The target is a bacterial DUF6998 domain-containing protein.

Target sequence: MATERADTIPVTPAMLKAIREAISAALDYERTVPDKRKLGITGEAGEVLCCDLLGLRMCVDPRSQGFDAMDNDDKRVQIKSRRSESPGLPSDSGRVGSFSPHEFDYALLVLMTHDYQIAEIWRGDYRAIIDLIDRQKRRNPSILSFKQKAKCVWPPVKNRKTGN

Starting binder: MSLLEELRKLIQEQIKAFRKIWESEGPVSKKDEKELKESFKKLVKFLNKNKDELIKENEDVEWIADQVEKRKKNGSLSLQMADYFIEILS

This is the structural model for those sequences.
Amino acid sequence: MATERADTIPVTPAMLKAIREAISAALDYERTVPDKRKLGITGEAGEVLCCDLLGLRMCVDPRSQGFDAMDNDDKRVQIKSRRSESPGLPSDSGRVGSFSPHEFDYALLVLMTHDYQIAEIWRGDYRAIIDLIDRQKRRNPSILSFKQKAKCVWPPVKNRKTGN
Amino acid sequence: MSLLEELRKLIQEQIKAFRKIWESEGPVSKKDEKELKESFKKLVKFLNKNKDELIKENEDVEWIADQVEKRKKNGSLSLQMADYFIEILS
């Protein structure tokens, strides 16, 4: 089974403009309706925005391919997105999102503020997180447990050398 | 103008090109997309030419250059990344 490069696309300015317009409309809708009602675009918005920020190529058919994106080293990337319902970040007690049994090389947890701003991205390599995922039937670890096996890749880690 | 000041200017040209796209009505025009891609090419050329000297002035340029290299297939920075570059070059 071969994965062809034609099965992925970069995030284009047109895609970014379109998703920003969808976000604006979703936020307008949510201001109009009761607090419990949301327009459920967090997954797609998180994938597009994350792939743009990190320079990943989005899979054309992620359902058939079994992962969401590929990086420049052709690593298979799963993207899980969570958006806070209040100011700040999603709670660490929340869930990452269920993992299918498909293999991937690493997962990205995208944590967004209420207004769809990417606040943090955490990378969990497959080998680091597979036991965490397999530990439970629903394959849906907590954000806290995922972070403990992952590295923050956005914003850049503070201990990165900056010179002088 | 110092090399770091010119680097900042080239990154700001990317930010300006992005804002033009976001603030315009309707579909992304070919002209605006061309300006975005051309400013990115200038940034790449400048970094490739001056990388070693820039790193001597500010070691964070090594990471910036690596991120720019990863973006070549996109033909532009991301706006959020560009804002971060300006912050760390301050």

All structures here are computed, and each effect on binding is a prediction model's judgment of the interface, not a measurement.

## Step 1: I21V/E33L

Binder I21 makes a backbone hydrogen bond to target K17, and binder E33 grazes target P13. Swap in I21V/E33L and the binder is predicted to bind much like the parent sequence, which is kept. L33 packs against P13, but V21 loses the hydrogen bond, so the changes may cancel.

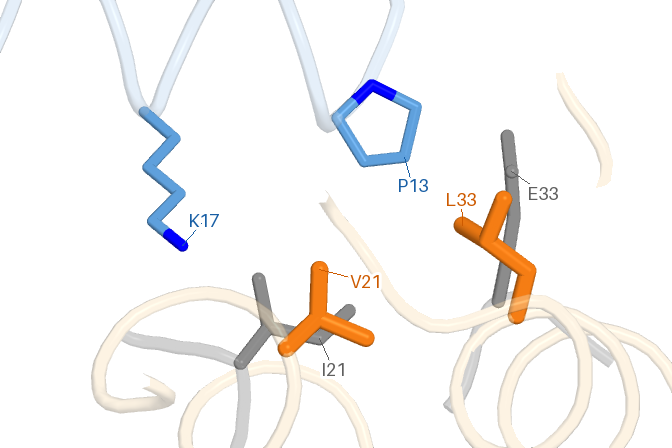
I21V/E33L near target P13 and K17, with old side chains gray, new ones orange and target residues blue. Each close-up shows one of several predicted models, with close polar atoms joined by dashes; the description keeps to bonds found in a majority of the models.

## Step 2: Q80K

Binder Q80, in helix 4, packs against target L53 and W154 and hydrogen-bonds to the backbone of target I118. In the Q80K variant, the predicted hold on the target is stronger, and the substitution is carried forward. Lysine keeps these contacts and also packs against I118, probably helped by its longer hydrocarbon stem.

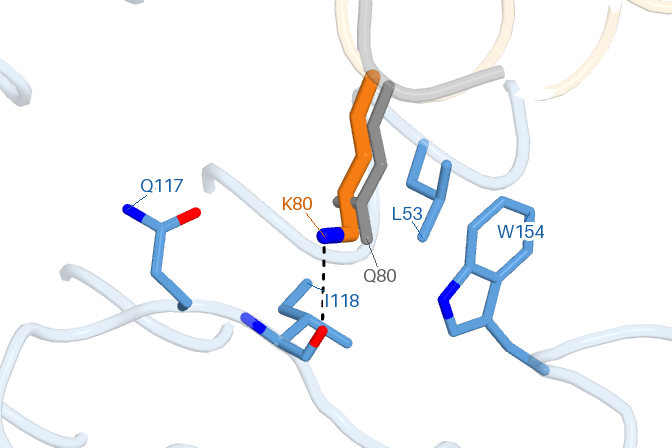
Q80K with target L53, Q117, I118 and W154.

## Step 3: S24N/E25S/L36Q/K80H

Binder S24 hydrogen-bonds to target K17, E25 and L36 brush target K17 and P13 respectively, and K80 holds target L53, I118 and W154. Together, S24N/E25S/L36Q/K80H yield a much looser predicted binder and are dropped. H80 loses both contacts with I118, and N24 keeps only its backbone bond to K17. Either loss could contribute, as could the polar residue at 36.

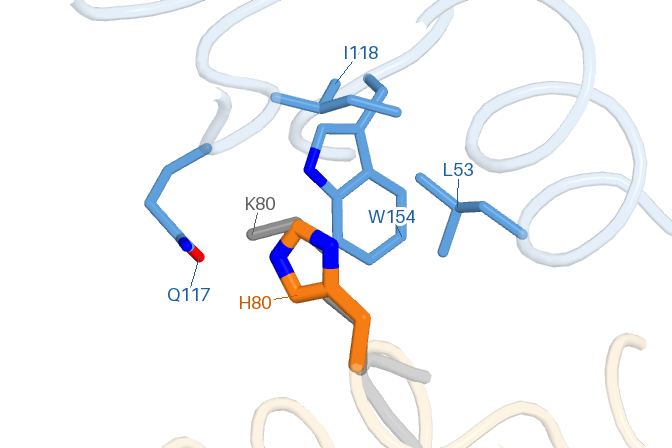
K80H with target L53, Q117, I118 and W154.

## Step 4: W63Q

Binder W63, in helix 3, rests on target P156. Swap in W63Q and the binder ends up weaker in the model, so tryptophan stays. Glutamine still reaches P156, but an aromatic face probably suits the proline ring better than a polar amide.

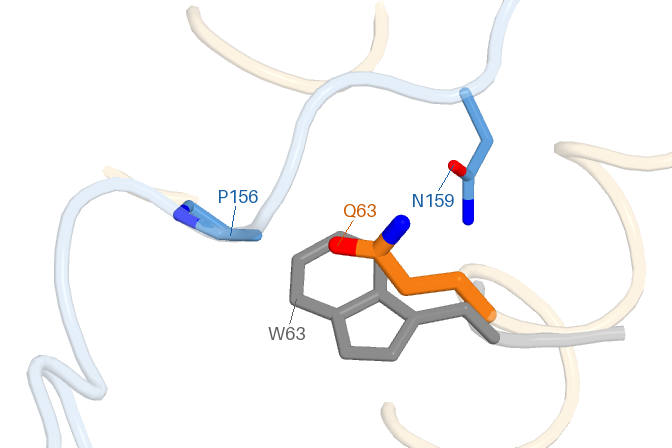
W63Q with target P156 and N159.

## Step 5: I21H/G26L

Binder I21 and G26 both make backbone hydrogen bonds to target K17. In the I21H/G26L variant, the computed hold is weaker, and the pair is discarded. Both bonds survive, but binder S24 loses one of its bonds to K17. The new side chains may disturb the loop around that lysine.

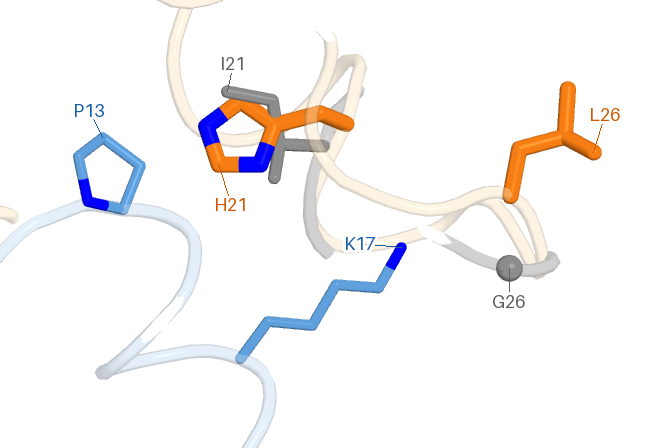
I21H/G26L with target P13 and K17.

## Step 6: W22L

Binder W22, in helix 1, lies against target L16, K17 and R20. W22L yields a tighter predicted binder and joins the parent sequence. Leucine covers the same residues. Binder I21 loses its backbone bond to K17 but now packs on target P13, while binder F18 reaches P13 and L16. The smaller side chain seems to let the helix settle closer.

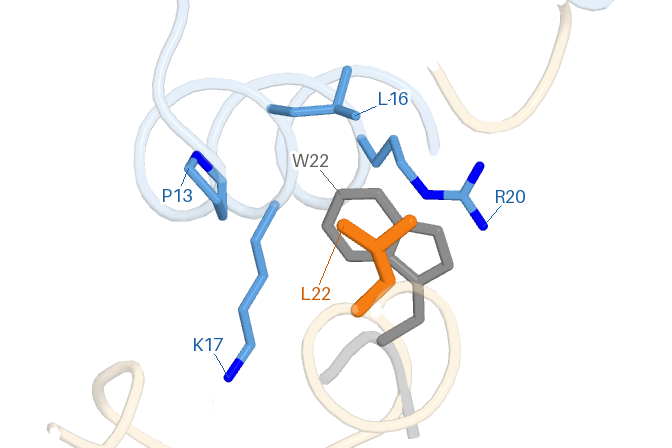
W22L with target P13, L16, K17 and R20.

## Step 7: L36F

Binder L36, in helix 2, only grazes target P13. Swap in L36F and predicted binding is far weaker, so leucine stays. F36 does pack against P13, but the salt bridge from binder R71 to target D52 disappears. The ring may be too bulky, shifting the binder elsewhere.

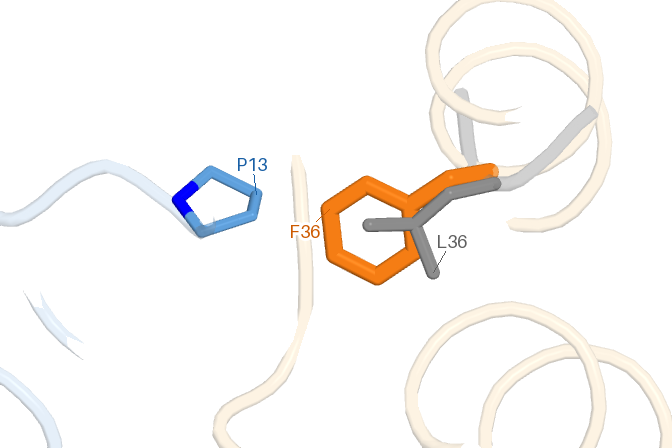
L36F with target P13.

## Step 8: D60F

Binder D60, in helix 3, has no lasting contact with the target. In the D60F variant, the modelled hold is essentially unchanged, and the parent sequence stands. F60 packs against target K158, a contact that is perhaps too exposed to add much.

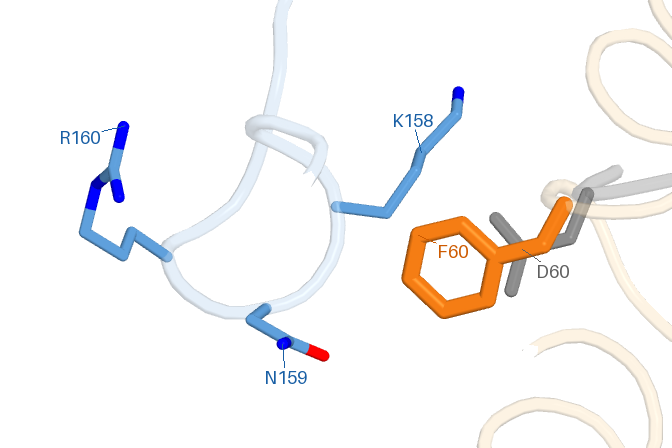
D60F with target K158, N159 and R160.

## Step 9: L36V

Binder L36 sits just within reach of target P13. L36V yields a looser binder in the prediction and is not kept. The shorter valine makes no stable target contact. Losing so light a touch explains little, so leucine may also support the binder's own fold.

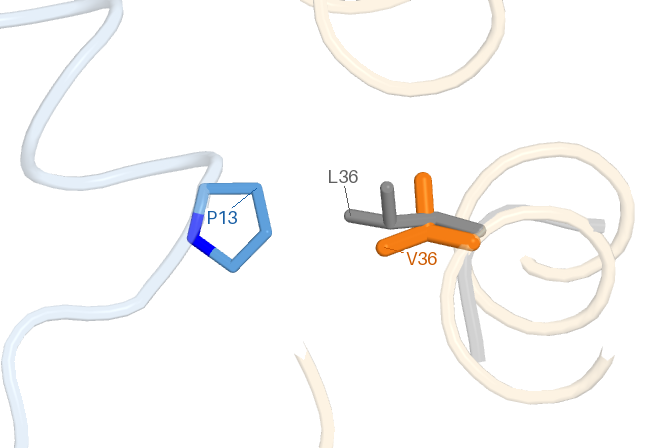
L36V with target P13.

## Step 10: E23D/S76F

Neither binder E23, in helix 1, nor binder S76, in a loop, contacts the target consistently. Swap in E23D/S76F and the binder is predicted to be stronger, making this the parent sequence. D23 forms a salt bridge with target R20, and F76 packs on target T12, P13 and L16. Both charge pairing and nonpolar burial plausibly help, though this step cannot separate them.

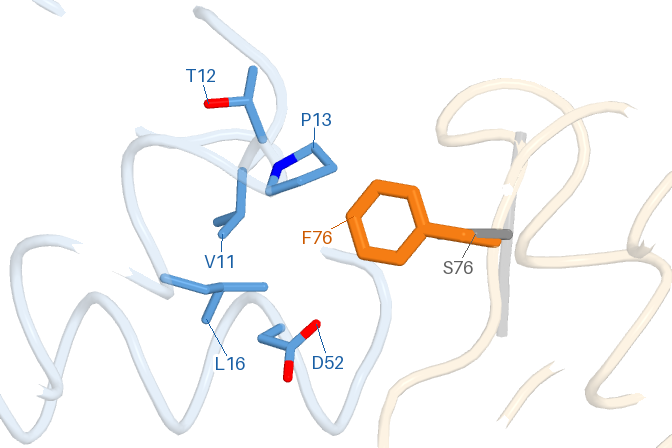
S76F with target V11, T12, P13, L16 and D52.

## Step 11: L36V

Binder L36 still grazes target P13, which binder F76 now also contacts. In this L36V variant, the predicted hold is much weaker, and leucine is retained. V36 again loses touch with the target. Binder R71 also gives up its salt bridge and backbone bond with target D52, bonding instead to the backbone of target L53, which suggests a wider shift in the fit.

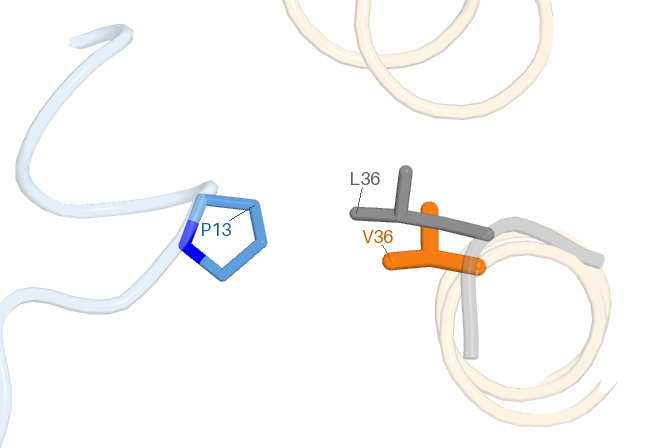
L36V with target P13.

## Step 12: L22M/L36I/D60N/F76M

Binder L22 packs on target L16, K17 and R20, and binder F76 on target T12, P13 and L16. Binder L36 skims P13, and binder D60 has no regular partner. L22M/L36I/D60N/F76M yields a looser computed binder and is set aside. M22 adds P13, I36 still skims it, and N60 brushes target K158, but M76 misses L16. That gap or the altered shape at 36 may be responsible.

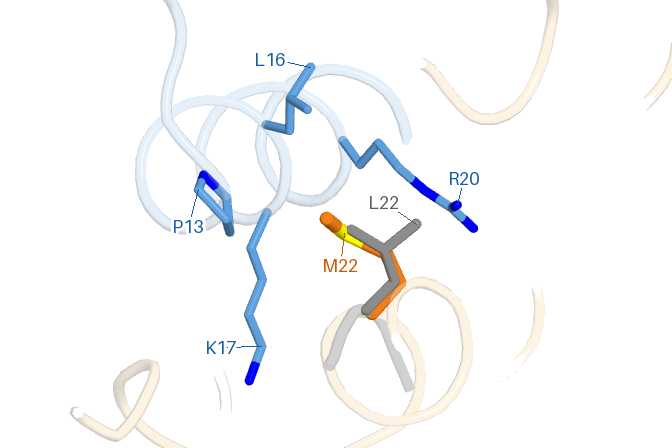
L22M with target P13, L16, K17 and R20.

## Step 13: D60F/W63F/K70I/N74R

Binder D60 is free of steady contacts, W63 rests on target P156, K70 makes a backbone bond to target N72, and N74 grazes target P10 and V11. Swap in D60F/W63F/K70I/N74R and predicted binding is stronger, so all four are carried forward. F60 packs on target N159, while F63 and I70 preserve the old contacts. R74 takes over the salt bridge to target D52 from binder R71, which gains a bond to the backbone of target L53. This rearrangement may help, but no substitution can be credited alone.

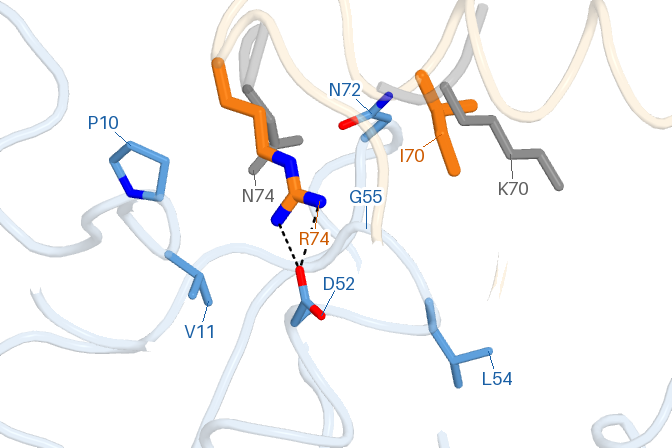
N74R and K70I with target P10, V11, D52, L54, G55 and N72.

## Step 14: G26S/F60N/R71N/K80M

Binder G26 bonds to target K17 through its backbone, and binder F60 packs on target N159. Binder R71 bonds to the backbone of target D52 and L53, and binder K80 holds target L53, I118 and W154. In the G26S/F60N/R71N/K80M variant, the predicted hold is about the same, and the parent sequence remains. S26 keeps its bond, N60 hydrogen-bonds to N159, and N71 merely brushes target G55. M80 keeps the packing without the bond to I118. The lost bonds may be dispensable, or offset by new ones such as binder R74's to the backbone of target V11.

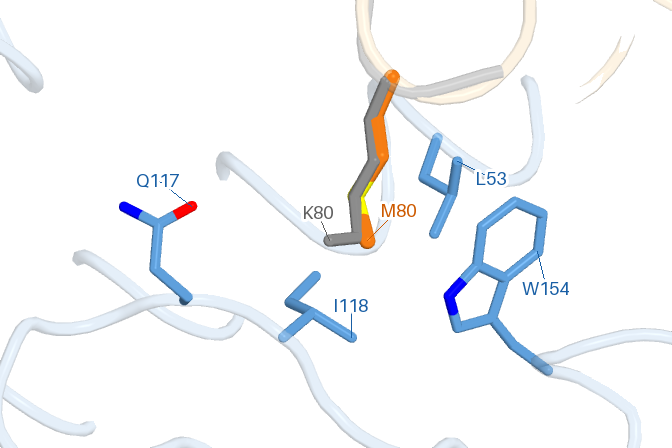
K80M with target L53, Q117, I118 and W154.

## Step 15: R71K

Binder R71, in a loop, hydrogen-bonds to the backbone of target D52 and L53. R71K yields a binder predicted to match the parent sequence and is not adopted. K71 keeps the L53 bond and packs on target G55, while binder R74 picks up the D52 backbone, apparently compensating.

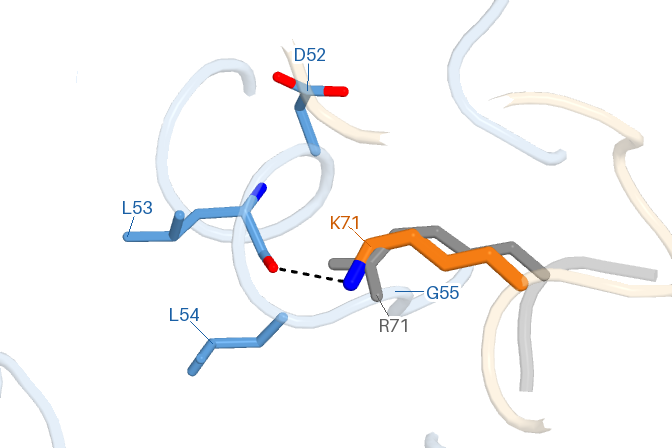
R71K with target D52, L53, L54 and G55.

## Step 16: Y84M

Binder Y84, in helix 4, packs against target W154 and P156. Swap in Y84M and the binder ends up far weaker in the prediction, so tyrosine stays. The model cannot place this variant reliably, leaving its contacts unknown. Flexible methionine probably cannot replace a flat ring against these two cyclic side chains.

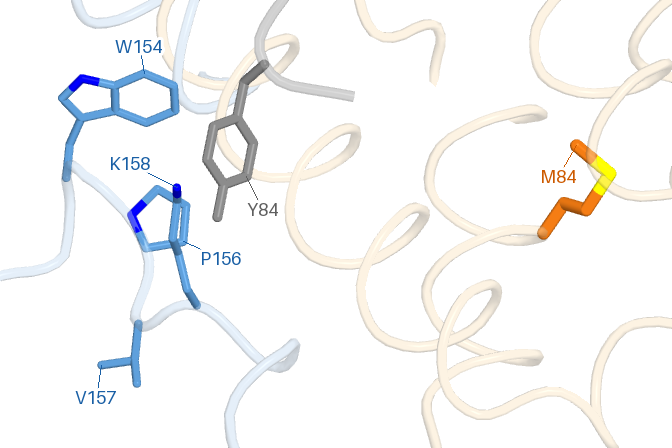
Y84M, laid onto the earlier design's pose, with target W154, P156, V157 and K158.

## Step 17: F76Q

Binder F76 covers target T12, P13 and L16. In the F76Q variant, the computed hold is much weaker, and the substitution is rejected. Q76 reaches only P13, and binder E33 and L36 lose their packing on that proline. The large nonpolar ring appears to anchor this patch.

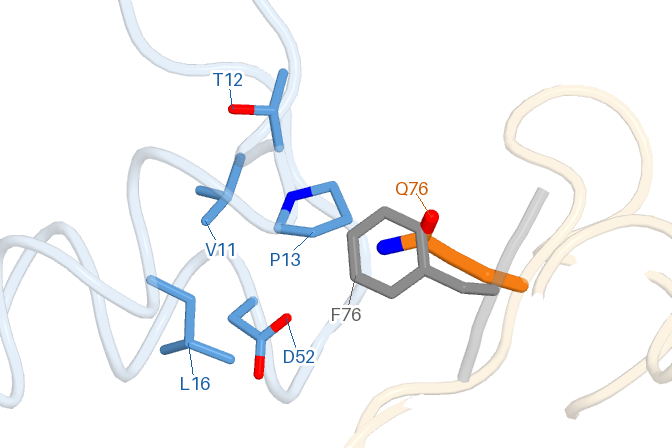
F76Q with target V11, T12, P13, L16 and D52.

## Step 18: L22D

Binder L22 now packs along target K17 and R20. L22D yields a looser predicted binder, so leucine is kept. D22 forms a salt bridge with R20, but binder D23 loses its own, and the leucine packing goes too. The likely cost is giving up nonpolar contact for no extra charge pair.

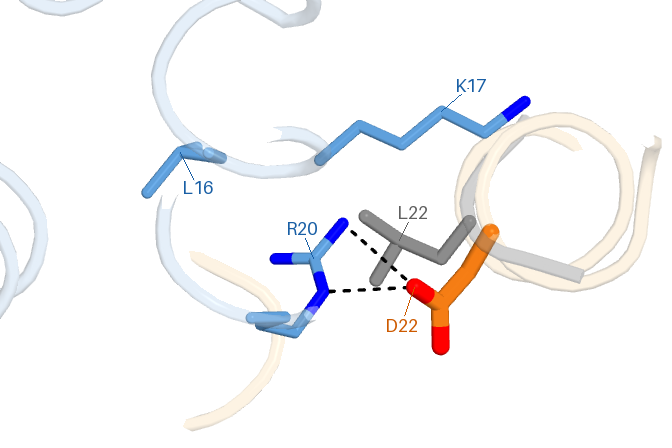
L22D with target L16, K17 and R20.

## What the target wants

The best design comes from step 13, carries W22L/E23D/D60F/W63F/K70I/N74R/S76F/Q80K, and is predicted to bind far more strongly than the starting binder.

Final binder: MSLLEELRKLIQEQIKAFRKILDSEGPVSKKDEKELKESFKKLVKFLNKNKDELIKENEFVEFIADQVEIRKKRGFLSLKMADYFIEILS

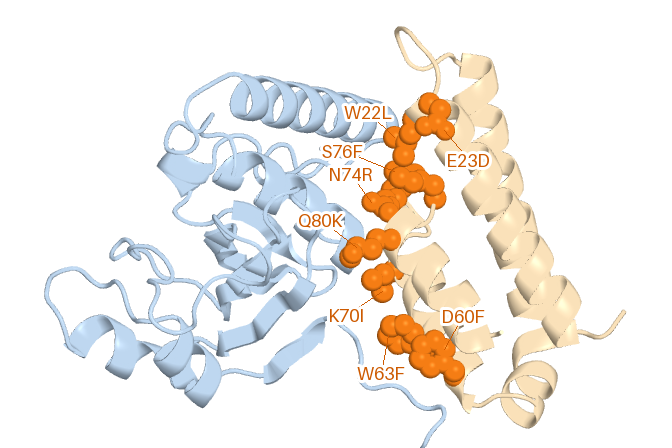
The final complex, with the target pale blue, the binder pale orange and side chains that differ from the start as orange spheres.

The predictions favor nonpolar cover on two patches. Around target P13, L16 and K17, they prefer phenylalanine at binder 76 and leucine at 22 and 36. Around target L53, I118, W154 and P156, they prefer aromatic rings at binder 63 and 84 and a long side chain at 80, either lysine or possibly methionine.

Polar contacts complete the modelled interface. Binder D23 pairs with target R20 and binder R74 with target D52, though neither substitution is tested alone, while the binder loop at 24 to 26 hydrogen-bonds to target K17. Binder positions 60 and 71 appear tolerant.

The predictions argue against glutamine at binder 63 or 76, methionine at 84, aspartate or bulky tryptophan at 22, and making 36 larger or smaller, however slight its contact looks.